The site on this DUF211 domain-containing protein, from unclassified Candidatus Bathyarchaeota, posed a problem of mixed charge. Glutamates and lysines lay close together around a few nonpolar side chains, so a binder had to pair with one charge without crowding its opposite. The binder was an antibody Fv, numbered here sequentially along each chain. All structures and binding effects described were computed, not observed.

Target: MVKKGIRHIVLDVLKPHQPGLPEFAEYICELKEVNRADVSLIEMDERTDSLKVVIDGNSVNFENLKEHISKIGAVIHSVDQVIVEEYPSRQQ

Starting design: VH: QVQLQQSGAELVKPGASVKLSCKASGYTFTFLIIYWVKQRPGQGLEWIGEILLGTGTTNFNEKFKSKATLTVDKSSSTAYMQLSSLTSEDSAVYYCTRMKRFYYWGQGTLVTVSA VL: DIQMTQSPASLSVSVGETVTITCRASENIEDALAWYQQKQGKSPQLLVYAADYLEDGVPSRFSGSGSGTQYSLKINSLQSEDFGSYYCQHSLYNQITFGGGTKLEIK

Backbone model:
Amino acid sequence: MVKKGIRHIVLDVLKPHQPGLPEFAEYICELKEVNRADVSLIEMDERTDSLKVVIDGNSVNFENLKEHISKIGAVIHSVDQVIVEEYPSRQQ
Amino acid sequence: QVQLQQSGAELVKPGASVKLSCKASGYTFTFLIIYWVKQRPGQGLEWIGEILLGTGTTNFNEKFKSKATLTVDKSSSTAYMQLSSLTSEDSAVYYCTRMKRFYYWGQGTLVTVSA
Amino acid sequence: DIQMTQSPASLSVSVGETVTITCRASENIEDALAWYQQKQGKSPQLLVYAADYLEDGVPSRFSGSGSGTQYSLKINSLQSEDFGSYYCQHSLYNQITFGGGTKLEIK
């Protein structure tokens, strides 16, 4: 049996200046399905940070990710890349 | 390693309130979501709600909105849950937990409501 | 709200047997499902996340499966340390609901 799931997703994120980048990356990794969060500052204006966020994980659920990010006042501006993979179920 | 230490057992009378604590240790976390779960004796698990330590932002199971109040002390990395207007239905073990890939649960706090 | 129906409620089995526990969701939960084990007097422990990914350190005799509204936990060649209670849990759309639980007892 094979399954499909998001393994890699690249986001353009607008966030308030707080939390800072280290705390934001740790916060994203609080989701169980997220294995790695790579957060880069792209631009900074008076009120917000514009970030590139690269997430690797196991069957990442986009709606759960979006909701999680929104809890700290950040918003997803765009989804710039998605890699979906077919993979064998762990029960094979 | 992150640990969640919960306050000790409580014996309380009907109609009273009780305040339970859950202290996170192991790392200094600025943004951590603490979840609260109820388990009545011999029964299953119920999600009560959650609180983000960094902001105090909460989200509740609708069933518990009028029963539970969640707060934080950010400086001590401690989450609190106050249960009000206690009845025998509130007699349970209450867990705090974290839904990260390490999945640490507190040891639970037994609350017994008896006349 | 999304309801979770877990079955069976209890099961009496012997060491070495194979066990399957099921959860049905009232709506598609998009594999946002976890399985927990709780031993007597202990806190629950995560076994499976995202429907079929084993948590690190969980023996390979455990496996999760399913999609959409129907999910299962299978325990092959049951060991004495596997007795206890098992719970499914969904976590979609900022909702967290546990199944009613399955108590697994030694025969």

Initially, the heavy chain covered target Y27 and formed salt bridges from heavy R98 to target E30 and heavy E50 to target K71. Light-chain carboxylates paired with target K3 and K32.

## Trial 1

With heavy T30E + I33N installed, the binder was predicted to be far inferior to the starting design. Heavy T30 had only grazed target E23, while heavy I33 lay against target Y27. The variant could not be placed reliably. Either an acid beside an acid or the loss of nonpolar cover might have been responsible.

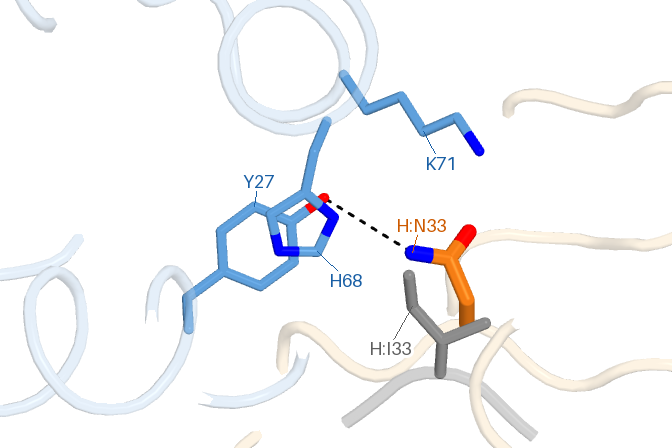
Heavy I33N near target Y27, H68 and K71, with the old side chain gray, the new one orange and target residues blue. Each close-up shows one of several predicted models, with close polar atoms joined by dashes; the text goes by what most predictions agree on, which may be fewer bonds.

## Trial 2

Heavy F31Y + light L92I made the binder bind about the same in the model, and neither was kept. The CDR-H1 ring still touched target P19 but traded I72 for E23. Light position 92 remained marginal, and light N94 lost its hydrogen bond to target K71.

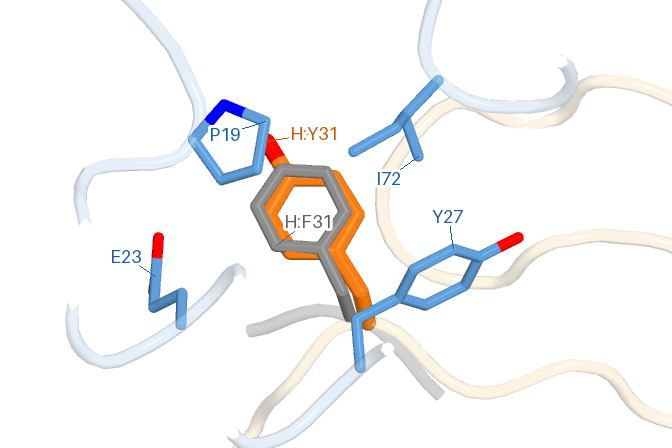
Heavy F31Y with target P19, E23, Y27 and I72.

## Trial 3

For light Y53K + Y93K, the computed effect on binding was favorable, giving a new best design so far. In CDR-L2, K53 gave up contact with target R90, kept N58 and Y87, and added a hydrogen bond to S59. A flexible donor plausibly suited this polar patch. Light K93 only brushed the target, and the pair's contributions could not be separated.

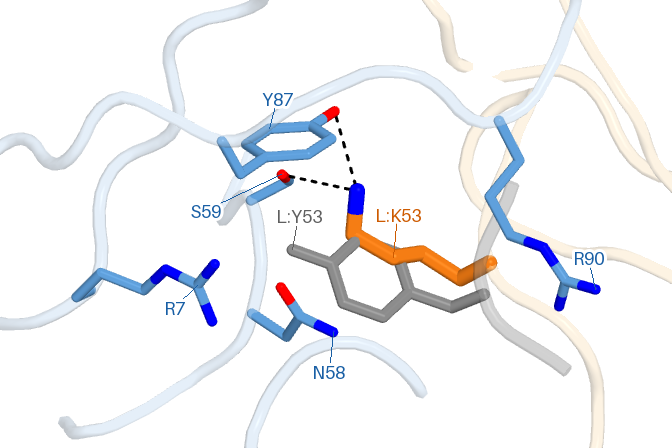
Light Y53K with target N58, S59, Y87 and R90.

## Trial 4

After heavy L52S + R98K, predicted binding moved sharply downward, and no dependable pose emerged. Heavy L52 had rested on target Y27, and heavy R98 had paired with target E30. Serine offers little nonpolar surface, while lysine keeps arginine's charge without its forked hydrogen-bonding group. Either difference could have mattered.

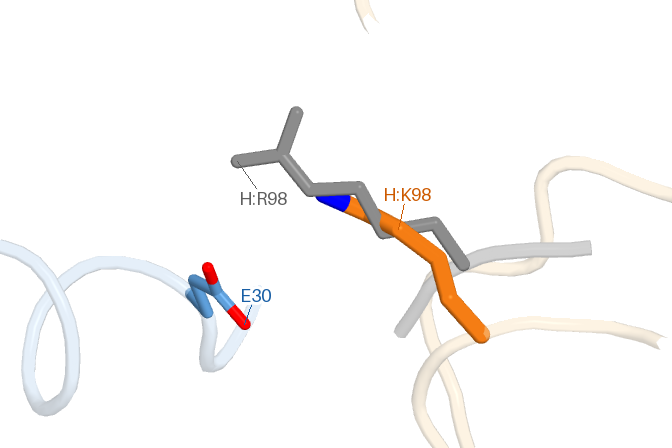
Heavy R98K with target E30.

## Trial 5

Once light Y49Q + E55A was introduced, the binder was expected to be much weaker, and its position became uncertain. Both original residues had held target K32, the framework tyrosine by packing and the glutamate by a salt bridge. Removing ring and charge together probably left that lysine poorly accommodated.

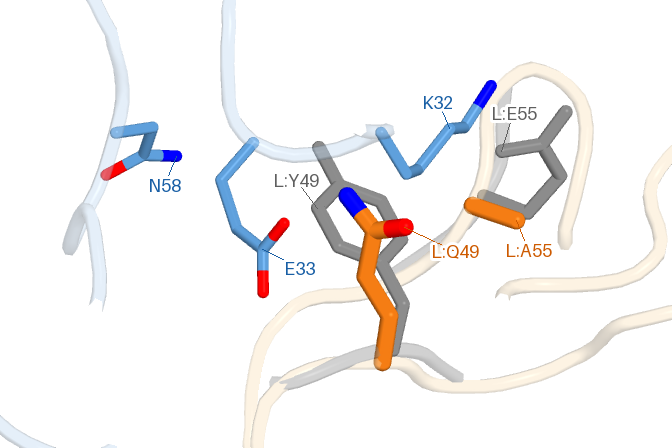
Light Y49Q + E55A, laid onto the earlier design's pose, with target K32, E33 and N58.

## Trial 6

With light S91D + N94G in CDR-L3, the modelled binder proved superior and became the best design so far. Light D91 kept the backbone hydrogen bond to target N64, whereas light G94 lost the bonds asparagine had made to target E67 and K71. These contacts did not explain the gain.

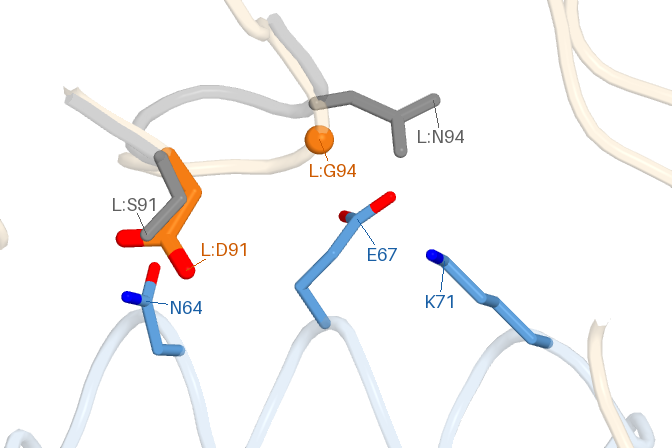
Light S91D + N94G with target N64, E67 and K71.

## Trial 7

Heavy T30A + light Y49Q made predicted binding far worse. Heavy position 30 lost a faint contact with target E23. Light Q49 still lay along target K32, but light D52 and K53 lost hydrogen bonds to the target. The broad tyrosine ring may have supported that neighboring loop, although heavy T30A could not be excluded.

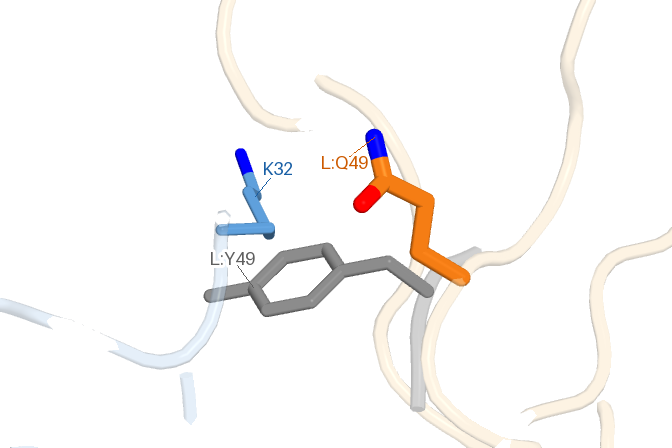
Light Y49Q with target K32.

## Trial 8

The effect of heavy K100Y + light D91Y on binding was computed to be unfavorable. In CDR-H3, tyrosine kept contact with target L31 but not E30, perhaps a poor exchange for a positive charge near that acid. Light Y91 preserved the backbone bond to target N64.

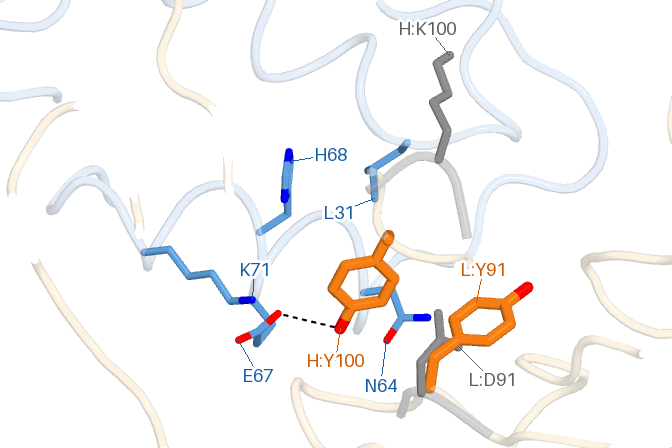
Heavy K100Y + light D91Y, with the old binder laid onto the new pose, near target L31, N64 and E67.

## Trial 9

Following heavy M99S + light G94Y, modelled binding fell steeply. Heavy M99 had fitted against target E30 and H68, whereas the short serine hardly reached E30. Light Y94 gained packing against target E67, but light K93 lost contact with E63. Lost heavy-chain bulk or added light-chain bulk could have spoiled the fit.

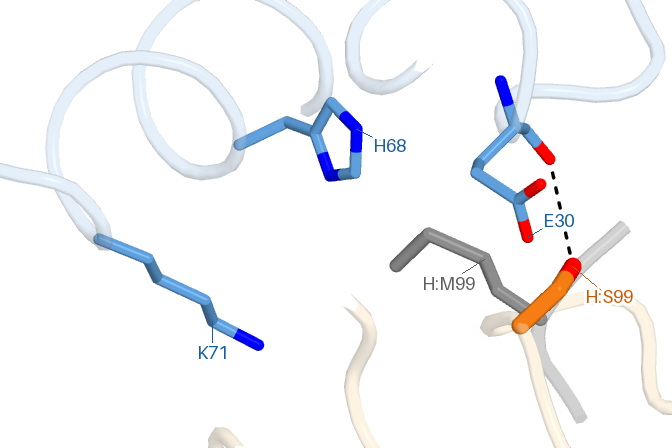
Heavy M99S with target E30, H68 and K71.

## Trial 10

Once heavy R101K + light K53Y was introduced, the binder was predicted to be weaker. Heavy position 101 exchanged a salt bridge to target E33 for hydrogen bonds involving the backbone near K32. Restoring light Y53 removed the hydrogen bonds to target S59 and Y87, consistent with a preference for lysine there, though not proof of it.

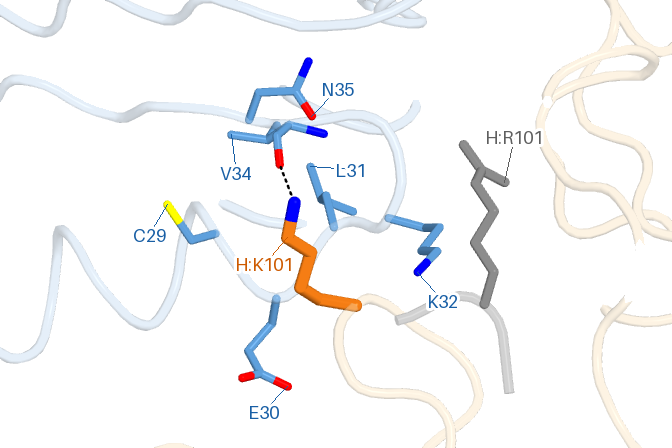
Heavy R101K, with the old binder laid onto the new pose, near target K32, V34 and N35.

## Trial 11

With heavy F31Y + F102E installed, the binder was predicted to be superior, and it became the best design so far. Heavy Y31 added target Y27 to its contacts with P19 and E23, and heavy L52 reached target K71. Heavy position 102 made no lasting contact before or after. Since F31Y had also appeared in the neutral trial 2, the gain might have depended on F102E or on the intervening changes.

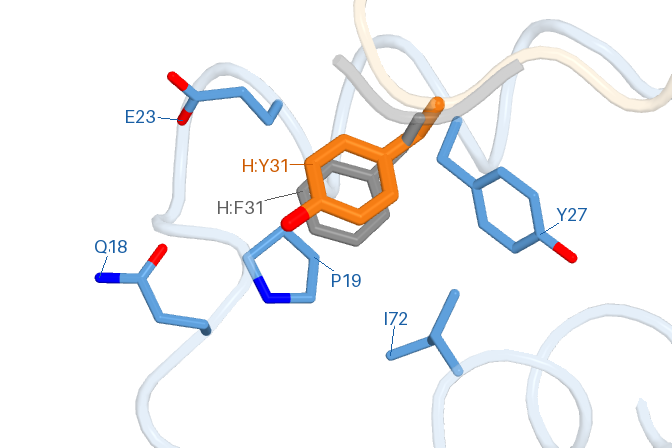
Heavy F31Y with target P19, E23 and Y27.

## Trial 12

Light K53R + K93P made the binder bind far worse in the model. Light R53 merely skimmed the target, losing the hydrogen bonds to S59 and Y87 despite an unchanged charge. Light P93 touched target E63, N64 and E67 but lost the backbone bond to N64, as might be expected of a residue lacking an amide hydrogen.

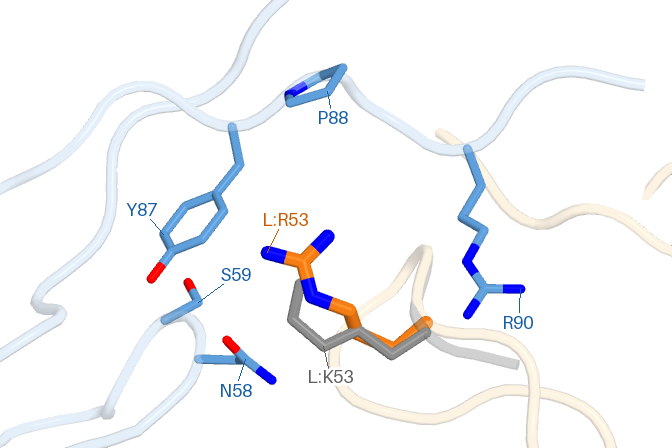
Light K53R with target N58, S59, Y87 and R90.

## Trial 13

For heavy I33K + R98G, the predicted effect on binding was strongly unfavorable. Heavy K33 hydrogen-bonded to target H68 instead of covering Y27, and glycine abolished the salt bridge to target E30. The new polar contact apparently could not offset these losses.

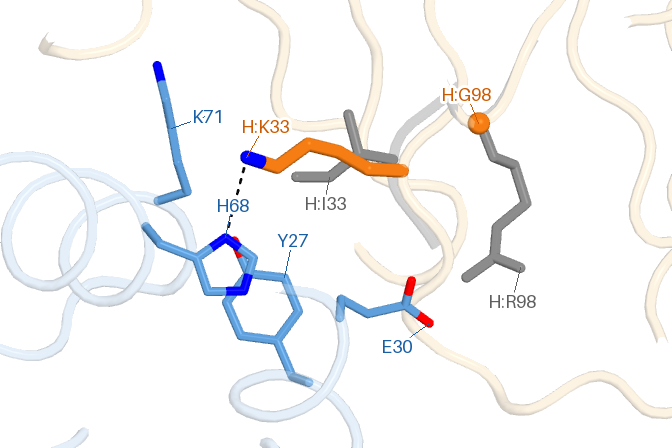
Heavy I33K + R98G with target Y27, E30 and H68.

## Trial 14

After light Y49D + L92E, computed binding moved far downward, even though light D49 formed a salt bridge with target K32. Light position 92 lost its slight contacts with target N61 and N64. Every variant lacking light Y49 had fared badly, suggesting that the ring mattered more than another charge, although each carried a second change.

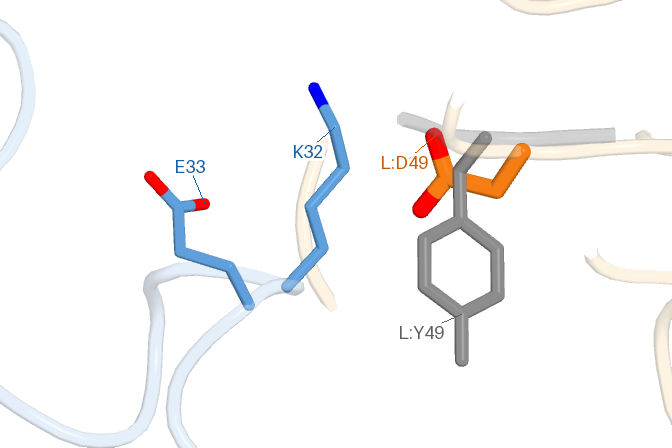
Light Y49D with target K32 and E33.

## Trial 15

Once heavy F29L + light L92Q was introduced, the binder was expected to be weaker. Heavy F29 had leaned against target E26 and E30, and the smaller leucine presumably fell short of them. Light Q92 likewise made no lasting contact.

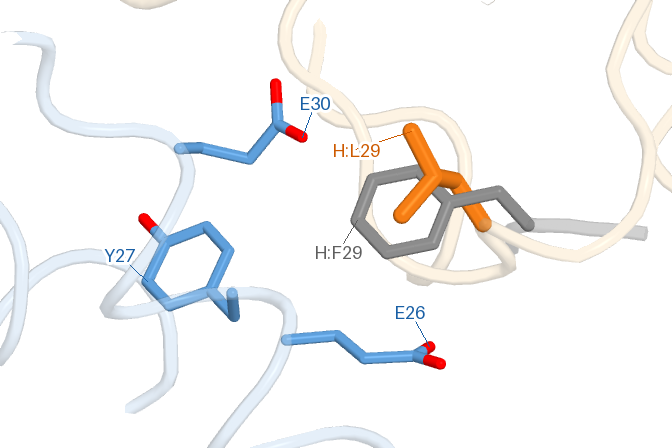
Heavy F29L with target E26, Y27 and E30.

## The final design

The best design overall came from trial 11 and carried heavy F31Y + F102E and light Y53K + S91D + Y93K + N94G. It was predicted to bind far better than the start, with a confidently modelled interface.

Final design: VH: QVQLQQSGAELVKPGASVKLSCKASGYTFTYLIIYWVKQRPGQGLEWIGEILLGTGTTNFNEKFKSKATLTVDKSSSTAYMQLSSLTSEDSAVYYCTRMKREYYWGQGTLVTVSA VL: DIQMTQSPASLSVSVGETVTITCRASENIEDALAWYQQKQGKSPQLLVYAADKLEDGVPSRFSGSGSGTQYSLKINSLQSEDFGSYYCQHDLKGQITFGGGTKLEIK

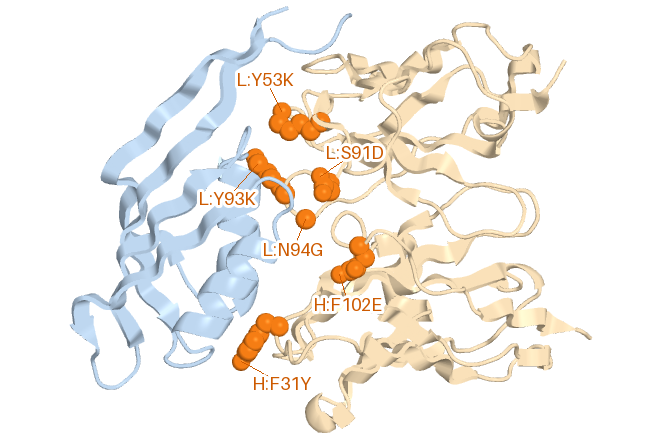
The final complex, with the target pale blue, the binder pale orange and side chains differing from the start as orange spheres.

Because changes came in pairs, preferences at single positions remained inferences. The predictions favored aromatic rings at heavy 29 and 31 and aliphatic side chains at heavy 33 and 52, covering the target helix around Y27. They favored heavy R98 opposite target E30, followed by methionine, lysine and arginine in CDR-H3. Salt bridges from heavy E50 to target K71 and from light D31 and D52 to target K3 persisted, but were never tested.

On the light chain, the predictions favored Y49 and E55 around target K32, lysine at 53 for target S59 and Y87, and a CDR-L3 with D91, K93 and G94 that kept its backbone bonds to target N64. They argued against polar replacements over target Y27, loss of the light Y49 ring, proline at light 93, and treating lysine and arginine as interchangeable.